A tryptophan on one strand of a cupin domain protein from Jiangella lies at the heart of the site considered here, with polar side chains and proline-rich loops nearby. Facing this target is a 65-residue minibinder with an N-terminal loop and two helices. Every structure and every verdict on binding below comes from computation, not experiment.

Target: MRIQRRGEQAITAPQVHDGPGELTIDRYFPGVSRLPVSVHVWEFPPGAGEGPHTHDEDDSLAELYLVVRGSVRVTSGDETAELHEGDALYAAPGEEHGVLNHTDRPATLVLVWGPPAVTAPGSPTR

Starting binder: GPKRLDIDDVQAVENFYLSLVRLKQLMDATAGTASPEIKARMQKIYDEGEVFLAELSKKVFGDDQ

This is the structural model for those sequences.
Amino acid sequence: MRIQRRGEQAITAPQVHDGPGELTIDRYFPGVSRLPVSVHVWEFPPGAGEGPHTHDEDDSLAELYLVVRGSVRVTSGDETAELHEGDALYAAPGEEHGVLNHTDRPATLVLVWGPPAVTAPGSPTR
Amino acid sequence: GPKRLDIDDVQAVENFYLSLVRLKQLMDATAGTASPEIKARMQKIYDEGEVFLAELSKKVFGDDQ
């Protein structure tokens, strides 16, 4: 059994993808977990955010954002939505996405992310 | 306080780690059918990957073990 205490693997990240403010990011069991995903908790102070971005070429990630405290405004391409506690965003590989705490209260999101499944049989290989 | 890091650097380390997790899963799934030569090549790639990951992690997070 392995236990991690809140904050033990925390970092701060300013201007995440040119977004406003500075986020606190708790990483869960980095370098230890055998799950095929990373699990983070991101704390968004009021007005802070992750700028809209995509990952081109070899940066093939799928991401799930789950709001567990507060509210955020999310963007994906030309779509915008507000998410509240219990709501989630799924960002498929290559999809542009951004997250902003547009409120005057802190927001907490759980992020689960990782590379997508391998290509189907018969696809070109190298 | 917590280290102030570039999220792209952190994600690069963690993404590379997940690639090694996937490679290990493939090695386990093919252990009964892969030739000894293929198994040795996969093991070499995995071992070299672990060395690279340690170097990359040190560059991004420092000498923290």
């Amino acid at each position: 059994m392995r236990i991690q205490r809140r904050g033990e693997q925390a970092i701060t990240a300013p201007q995440v993808h040119d977004g406003p403010g500075e986020l606190t990011i708790d990483r869960y069991f980095p370098g230890v977990s055998r799950l095929p995903v990373s699990v983070h908790v991101w704390e968004f102070p009021p007005g802070a955010g992750e700028g809209p971005h995509t990952h081109d070429e070899d940066d093939s990630l799928a991401e799930l954002y789950l709001v567990v405290r507060g509210s955020v405004r999310v963007t994906s391409g030309d779509e915008t939505a507000e998410l509240h506690e219990g709501d989630a965003l799924y960002a498929a590989p290559g999809e542009e996405h951004g997250v902003l705490n547009h409120t005057d209260r802190p927001a907490t999101l759980v992020l689960v992310w990782g590379p997508p499944a391998v290509t189907a049989p018969g696809s070109p290989t190298r | 306080g917590p280290k102030r890091l570039d999220i792209d650097d952190v994600q690069a380390v963690e993404n590379f780690y997940l690639s090694l997790v996937r490679l290990k899963q493939l090695m386990d799934a093919t252990a009964g059918t892969a030739s000894p030569e293929i198994k040795a090549r996969m093991q070499k790639i995995y071992d070299e990957g672990e060395v690279f990951l340690a170097e990359l992690s040190k560059k991004v997070f420092g000498d923290d073990q």

Each variant is built on, and compared with, the best binder so far, called the template.

## Variant 1: R4A/I7L/L18V

Binder R4 lies against target P14 and forms a salt bridge with E22. Binder I7 meets target V16, I25 and W42, and binder L18 meets target P36, V37 and P115. Provided these three substitutions are present, the binder's hold is predicted to loosen. No reliable pose emerges, though alanine cannot keep the salt bridge, which may contribute.

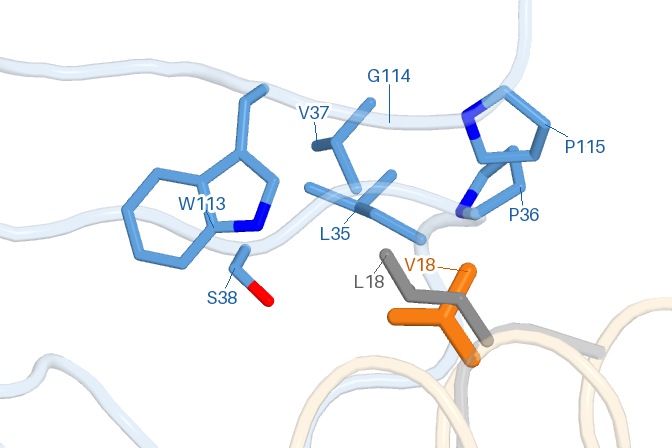
L18V near target P36, V37 and P115, with the old side chain gray, the new one orange and target residues blue. Each close-up shows one of several predicted models, with close polar atoms joined by dashes; the text goes by what most predictions agree on, which may be fewer bonds.

## Variant 2: L5N/D8E/Q11V/E14Y

Binder L5 contacts target I11 and T12, while binder D8 and Q11 reach target H17 and W113, respectively. Binder E14 pairs with target R27, hydrogen-bonds to S38 and H40, and touches W113. Predicted affinity for the target: much worse. The binder cannot be placed with confidence. Losing the carboxylate that serves three polar partners is a plausible cause, but it is not isolated.

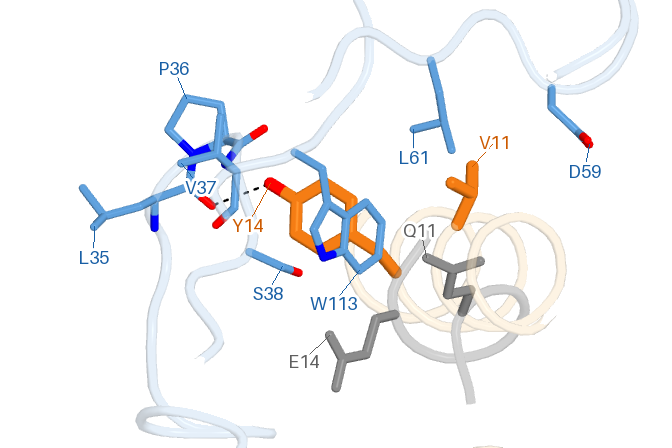
E14Y and Q11V near target S38, L61 and W113.

## Variant 3: Q11M

Binder Q11 rests against target W113. Introduced into this binder, Q11M is a predicted improvement, and it enters the template. Methionine keeps the tryptophan contact, and binder E14 now also packs against target H40. A flexible, nonpolar thioether probably suits the indole ring better than an amide that must shed water to lie there.

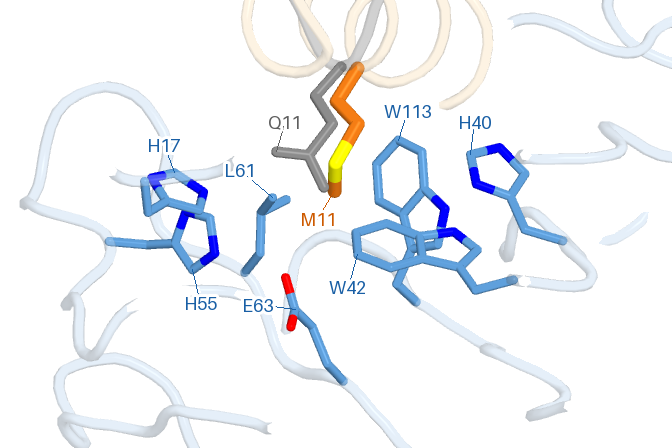
Q11M among target H40, W42, H55 and W113.

## Variant 4: D8L/S19L/I45L

In the template, binder D8 only grazes target H17, and binder S19 and I45 have no consistent partner. With the three leucines, the modelled binder appears to bind less tightly. None adds a contact, and binder R22 loses its hydrogen bond to the backbone of target P115. The contacts do not reveal which substitution is responsible.

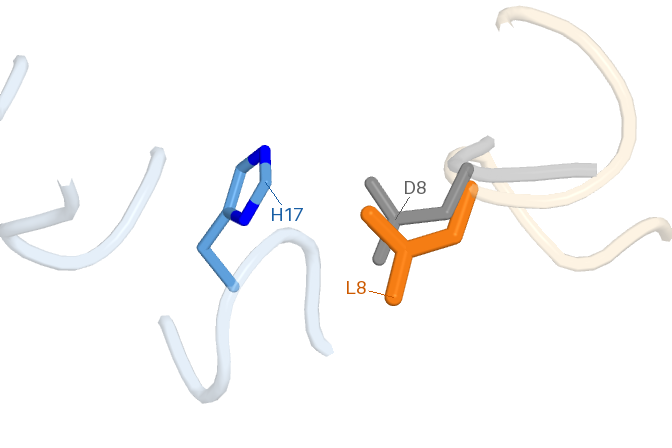
D8L beside target H17.

## Variant 5: L5H/M11V/Y46D

Binder L5 lies on target I11 and pairs backbones with T12. Binder M11 covers target W113, and binder Y46 hydrogen-bonds to target R34. Once these substitutions are present, the hold is expected to loosen greatly. Positions 5 and 11 keep their partners, but D46 makes no steady contact. Binder P2 and I7 lose target A10 and I25, respectively, and binder E14 loses its salt bridge, suggesting a poorer fit across the interface.

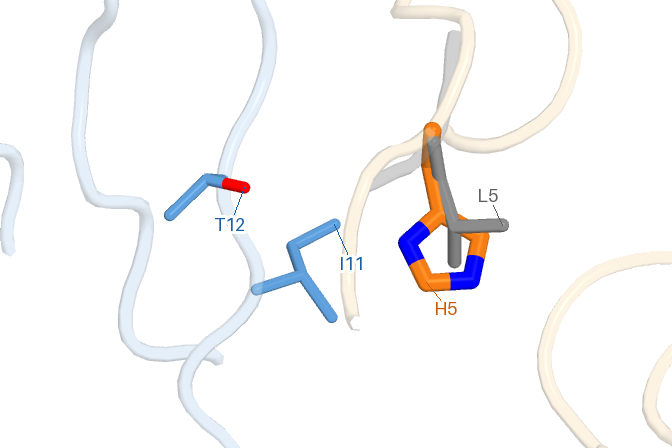
L5H beside target I11 and T12.

## Variant 6: R4H

Binder R4 lies along target P14 and pairs with E22. After this single substitution, computed affinity worsens. Histidine merely brushes target T12, P14 and E22, and binder E14 stops packing against target H40. Shorter and mostly uncharged, histidine probably lacks both the reach and the charge for the salt bridge.

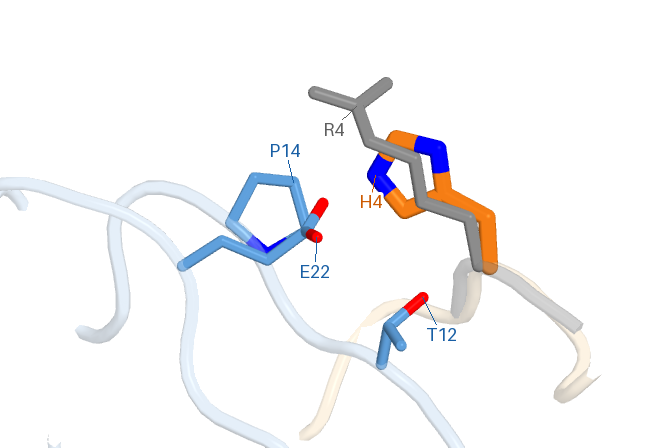
R4H near target T12, P14 and E22.

## Variant 7: P2S/V10I/N15H

Binder P2 sits on target A10, I11 and T12, while binder V10 and N15 touch target I11 and W113, respectively. Introduced together, the substitutions are a large setback for predicted binding. The pose is too uncertain to explain why. Losing proline's rigid ring and crowding the helix face are both possibilities.

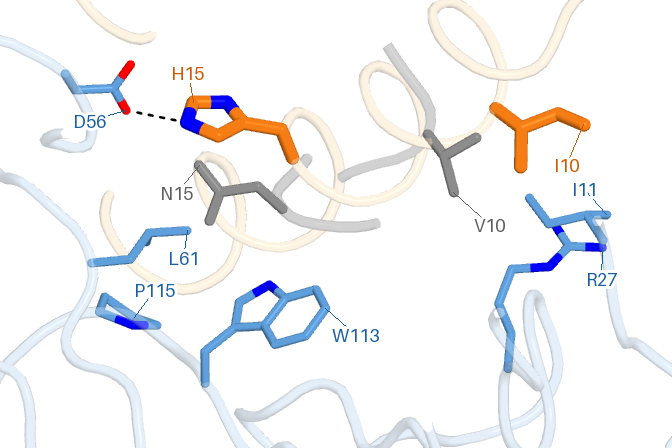
N15H and V10I near target I11, R27, L61 and W113.

## Variant 8: P2K/K3W/E14M/K24G

Binder P2 and K3 follow the target strand around T12. Binder E14 engages target R27, S38, H40 and W113, while binder K24 has no lasting contact. With these substitutions, the binder is predicted to bind far less tightly, and no dependable pose results. Methionine cannot replace glutamate's polar bonds, and glycine may weaken the helix, but the effects cannot be separated.

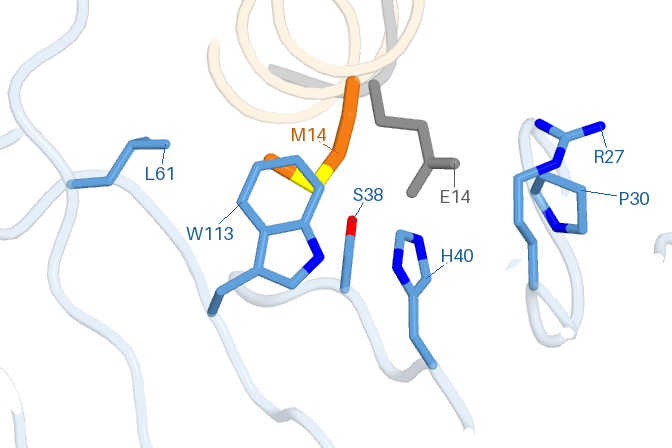
E14M, overlaid on the template's pose, near target R27, S38, H40 and W113.

## Variant 9: L5Y/L18N/S19N

Binder L5 contacts target I11 and T12, binder L18 rests on target P36, V37 and P115, and binder S19 has no regular partner. Provided all three substitutions are present, the predicted hold tightens, and this becomes the template.

Y5 keeps leucine's contacts. N18 does too, adding a hydrogen bond to target S38, while binder N19 reaches target P115. Binder V21 and R22 gain target P36, although binder E14 packs less against target H40. The small amides may let the helix settle against the proline loops, but no substitution can take sole credit.

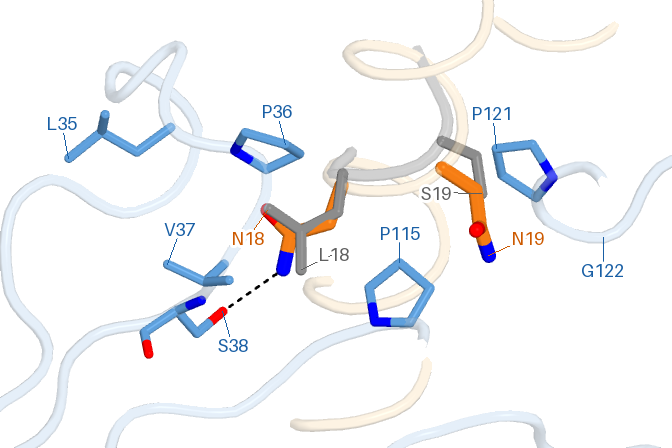
L18N and S19N near target P36, V37, S38 and P115.

## Variant 10: Y17H

Binder Y17 leans on target G31 and S33 and hydrogen-bonds to the backbone of V32 and S33. On making the substitution, predicted affinity is about maintained, and the template stays. Histidine retains the contact with target G31 and the bond to S33, so a smaller polar ring seems sufficient.

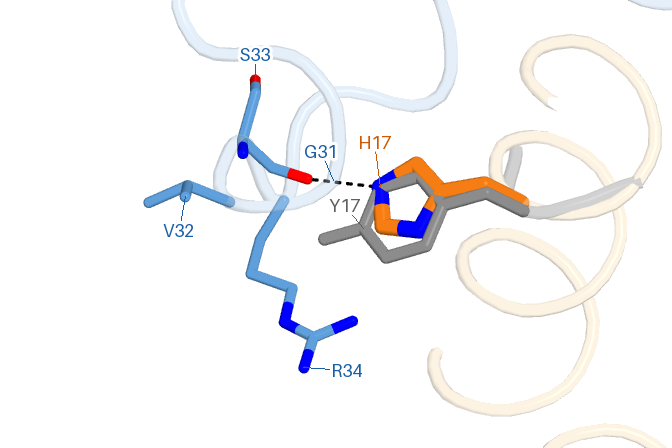
Y17H beside target G31, V32, S33 and R34.

## Variant 11: P2M/M11L/Y17H

Binder P2 covers target A10 through T12, binder M11 meets target W113, and binder Y17 lines the target loop at G31. Introduced into the template, this set is a setback for modelled binding. Binder M2 adds target T24, L11 keeps the tryptophan, and the histidine behaves as before. However, binder I7 and N15 lose target I25 and W113, respectively. Since Y17H alone is neutral, suspicion falls on the other two substitutions.

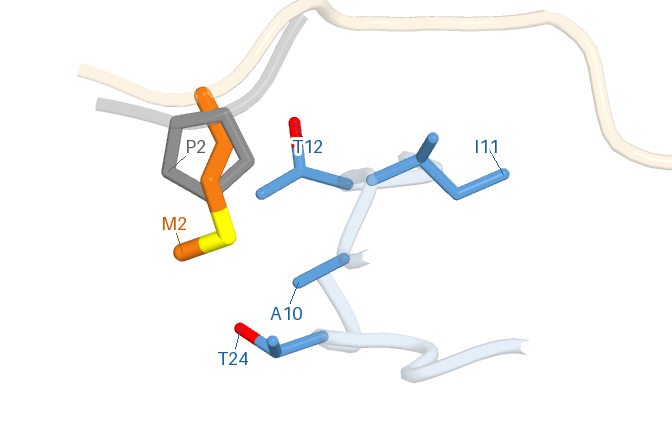
P2M near target A10, I11, T12 and T24.

## Variant 12: P2S/Y17S/N18L

Binder P2 and Y17 hold the same strand and loop, and binder N18 bonds to target S38 amid P36, V37 and P115. With these substitutions, the computed binding appears much weaker. Neither serine keeps a steady contact, and leucine packs without the hydrogen bond. Binder K3 loses its backbone pairing with target T12, and binder N19 and V21 lose their proline contacts, although binder R4 gains target T12. Several anchors probably weaken at once.

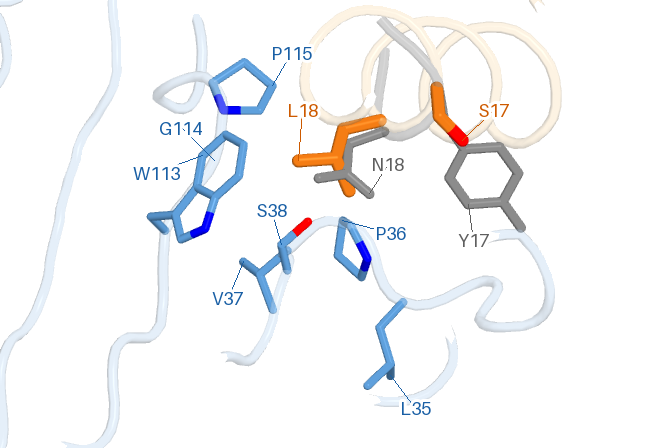
N18L and Y17S with target P36, V37, S38 and P115.

## Variant 13: E14D/N15L/R22Q/F61L

Binder E14 and F61 both meet target R27, binder N15 touches target L61 and W113, and binder R22 spans target P36 and P115 through A117. Given these four substitutions, the hold is predicted to loosen. The shorter D14 keeps the salt bridge but misses target S38. Binder L15 gains target P115, binder Q22 loses arginine's bonds to the target backbone, and binder L61 hardly reaches target R27. Binder P2 also leaves its strand. These losses apparently outweigh new packing by binder V10 and M11.

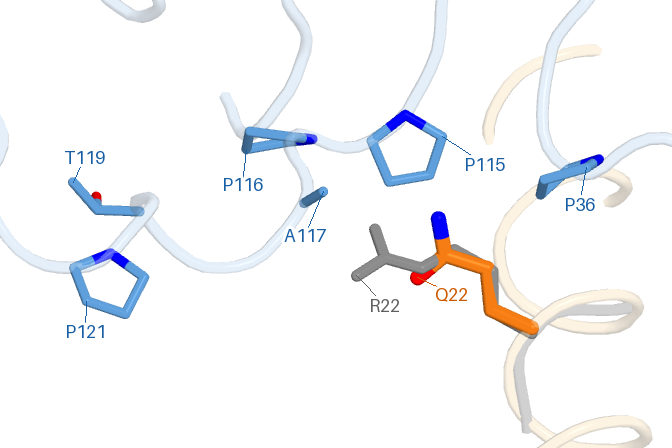
R22Q near target P36, P115, P116 and A117.

## Variant 14: D8N/R22A/I38L

Binder D8 hydrogen-bonds to target H17, binder R22 bonds to the backbone of target P115 and P116, and binder I38 has no stable contact. Predicted affinity: roughly maintained, with the template unchanged. N8 and A22 make only glancing contacts, but binder M11 reaches target H55 and binder Q25 bonds to the backbone of target R34. Either these gains compensate or the lost bonds contribute little.

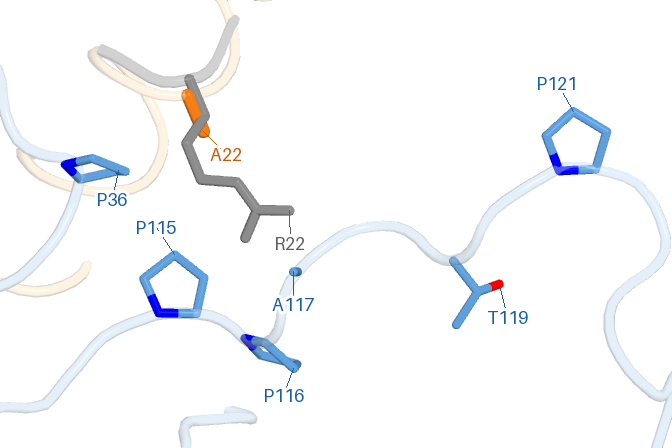
R22A near target P36, P115, P116 and A117.

## Variant 15: Y5W

Binder Y5 rests on target I11 and pairs backbones with T12. Introduced alone, Y5W is a large predicted setback. Tryptophan keeps both interactions, while target T12 trades its packing against binder P2 for binder R4. The larger ring may displace the loop, though such modest changes do not explain the size of the drop.

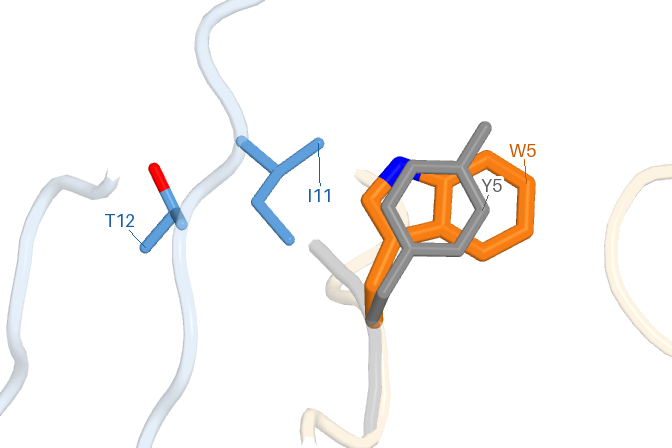
Y5W beside target I11 and T12.

## Variant 16: Y17H/Q25M/I38E/K59A

Binder Y17 lines target G31 through S33, binder Q25 skims target R34 and P36, and binder I38 and K59 lack steady contacts. With these substitutions, the binder is predicted to bind more tightly, and all four are kept. The histidine again holds target G31 and S33, and binder M25 settles on target P36. That nonpolar contact is a plausible source of the gain, though binder E38 and A59, still without partners, could act indirectly.

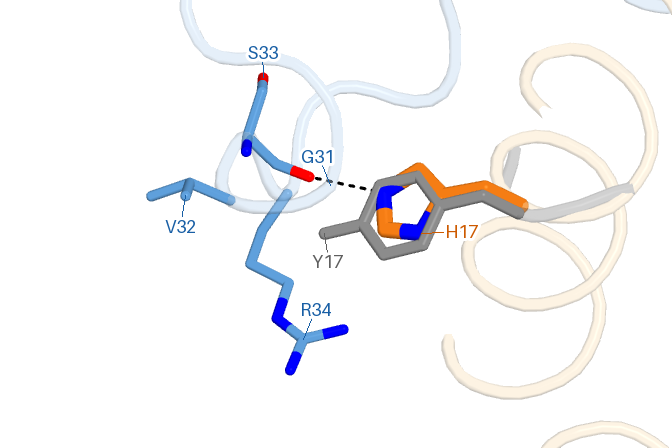
Y17H near target G31, V32, S33 and R34.

## What the site favors

Variant 16 is the best design overall, with a confidently modelled interface and far better predicted binding than the start. It carries L5Y/Q11M/Y17H/L18N/S19N/Q25M/I38E/K59A.

Final binder: GPKRYDIDDVMAVENFHNNLVRLKMLMDATAGTASPEEKARMQKIYDEGEVFLAELSKAVFGDDQ

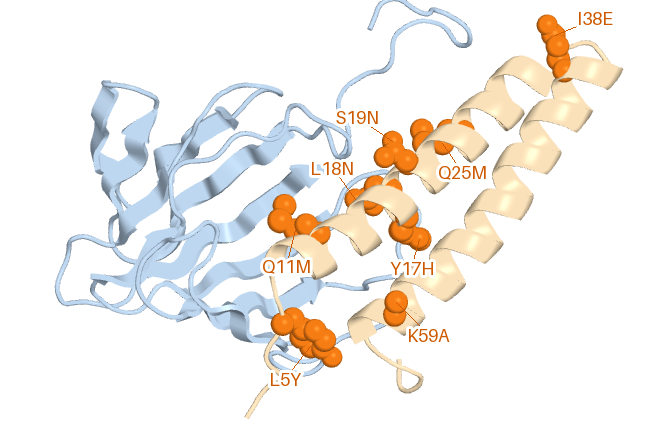
The whole final complex, with the target pale blue, the binder pale orange and side chains that differ from the start as orange spheres.

The predictions favor a binder loop that pairs backbones with target T12, with proline at position 2, arginine at 4 for target E22, and tyrosine or leucine at 5 against target I11.

On the first helix, they favor methionine at 11 against target W113, the only gain traced to a single substitution, and glutamate at 14 for target R27, S38 and H40. Isoleucine at 7 covers a nonpolar patch, and either tyrosine or histidine serves at 17. Asparagines at 18 and 19 and methionine at 25 suit the proline-bearing loops, on evidence from combined substitutions. Arginine at 22 appears replaceable.

The clearest things to avoid are histidine at 4 and tryptophan at 5. Every variant that replaces binder P2 or E14 is also predicted to bind worse, although always alongside other changes.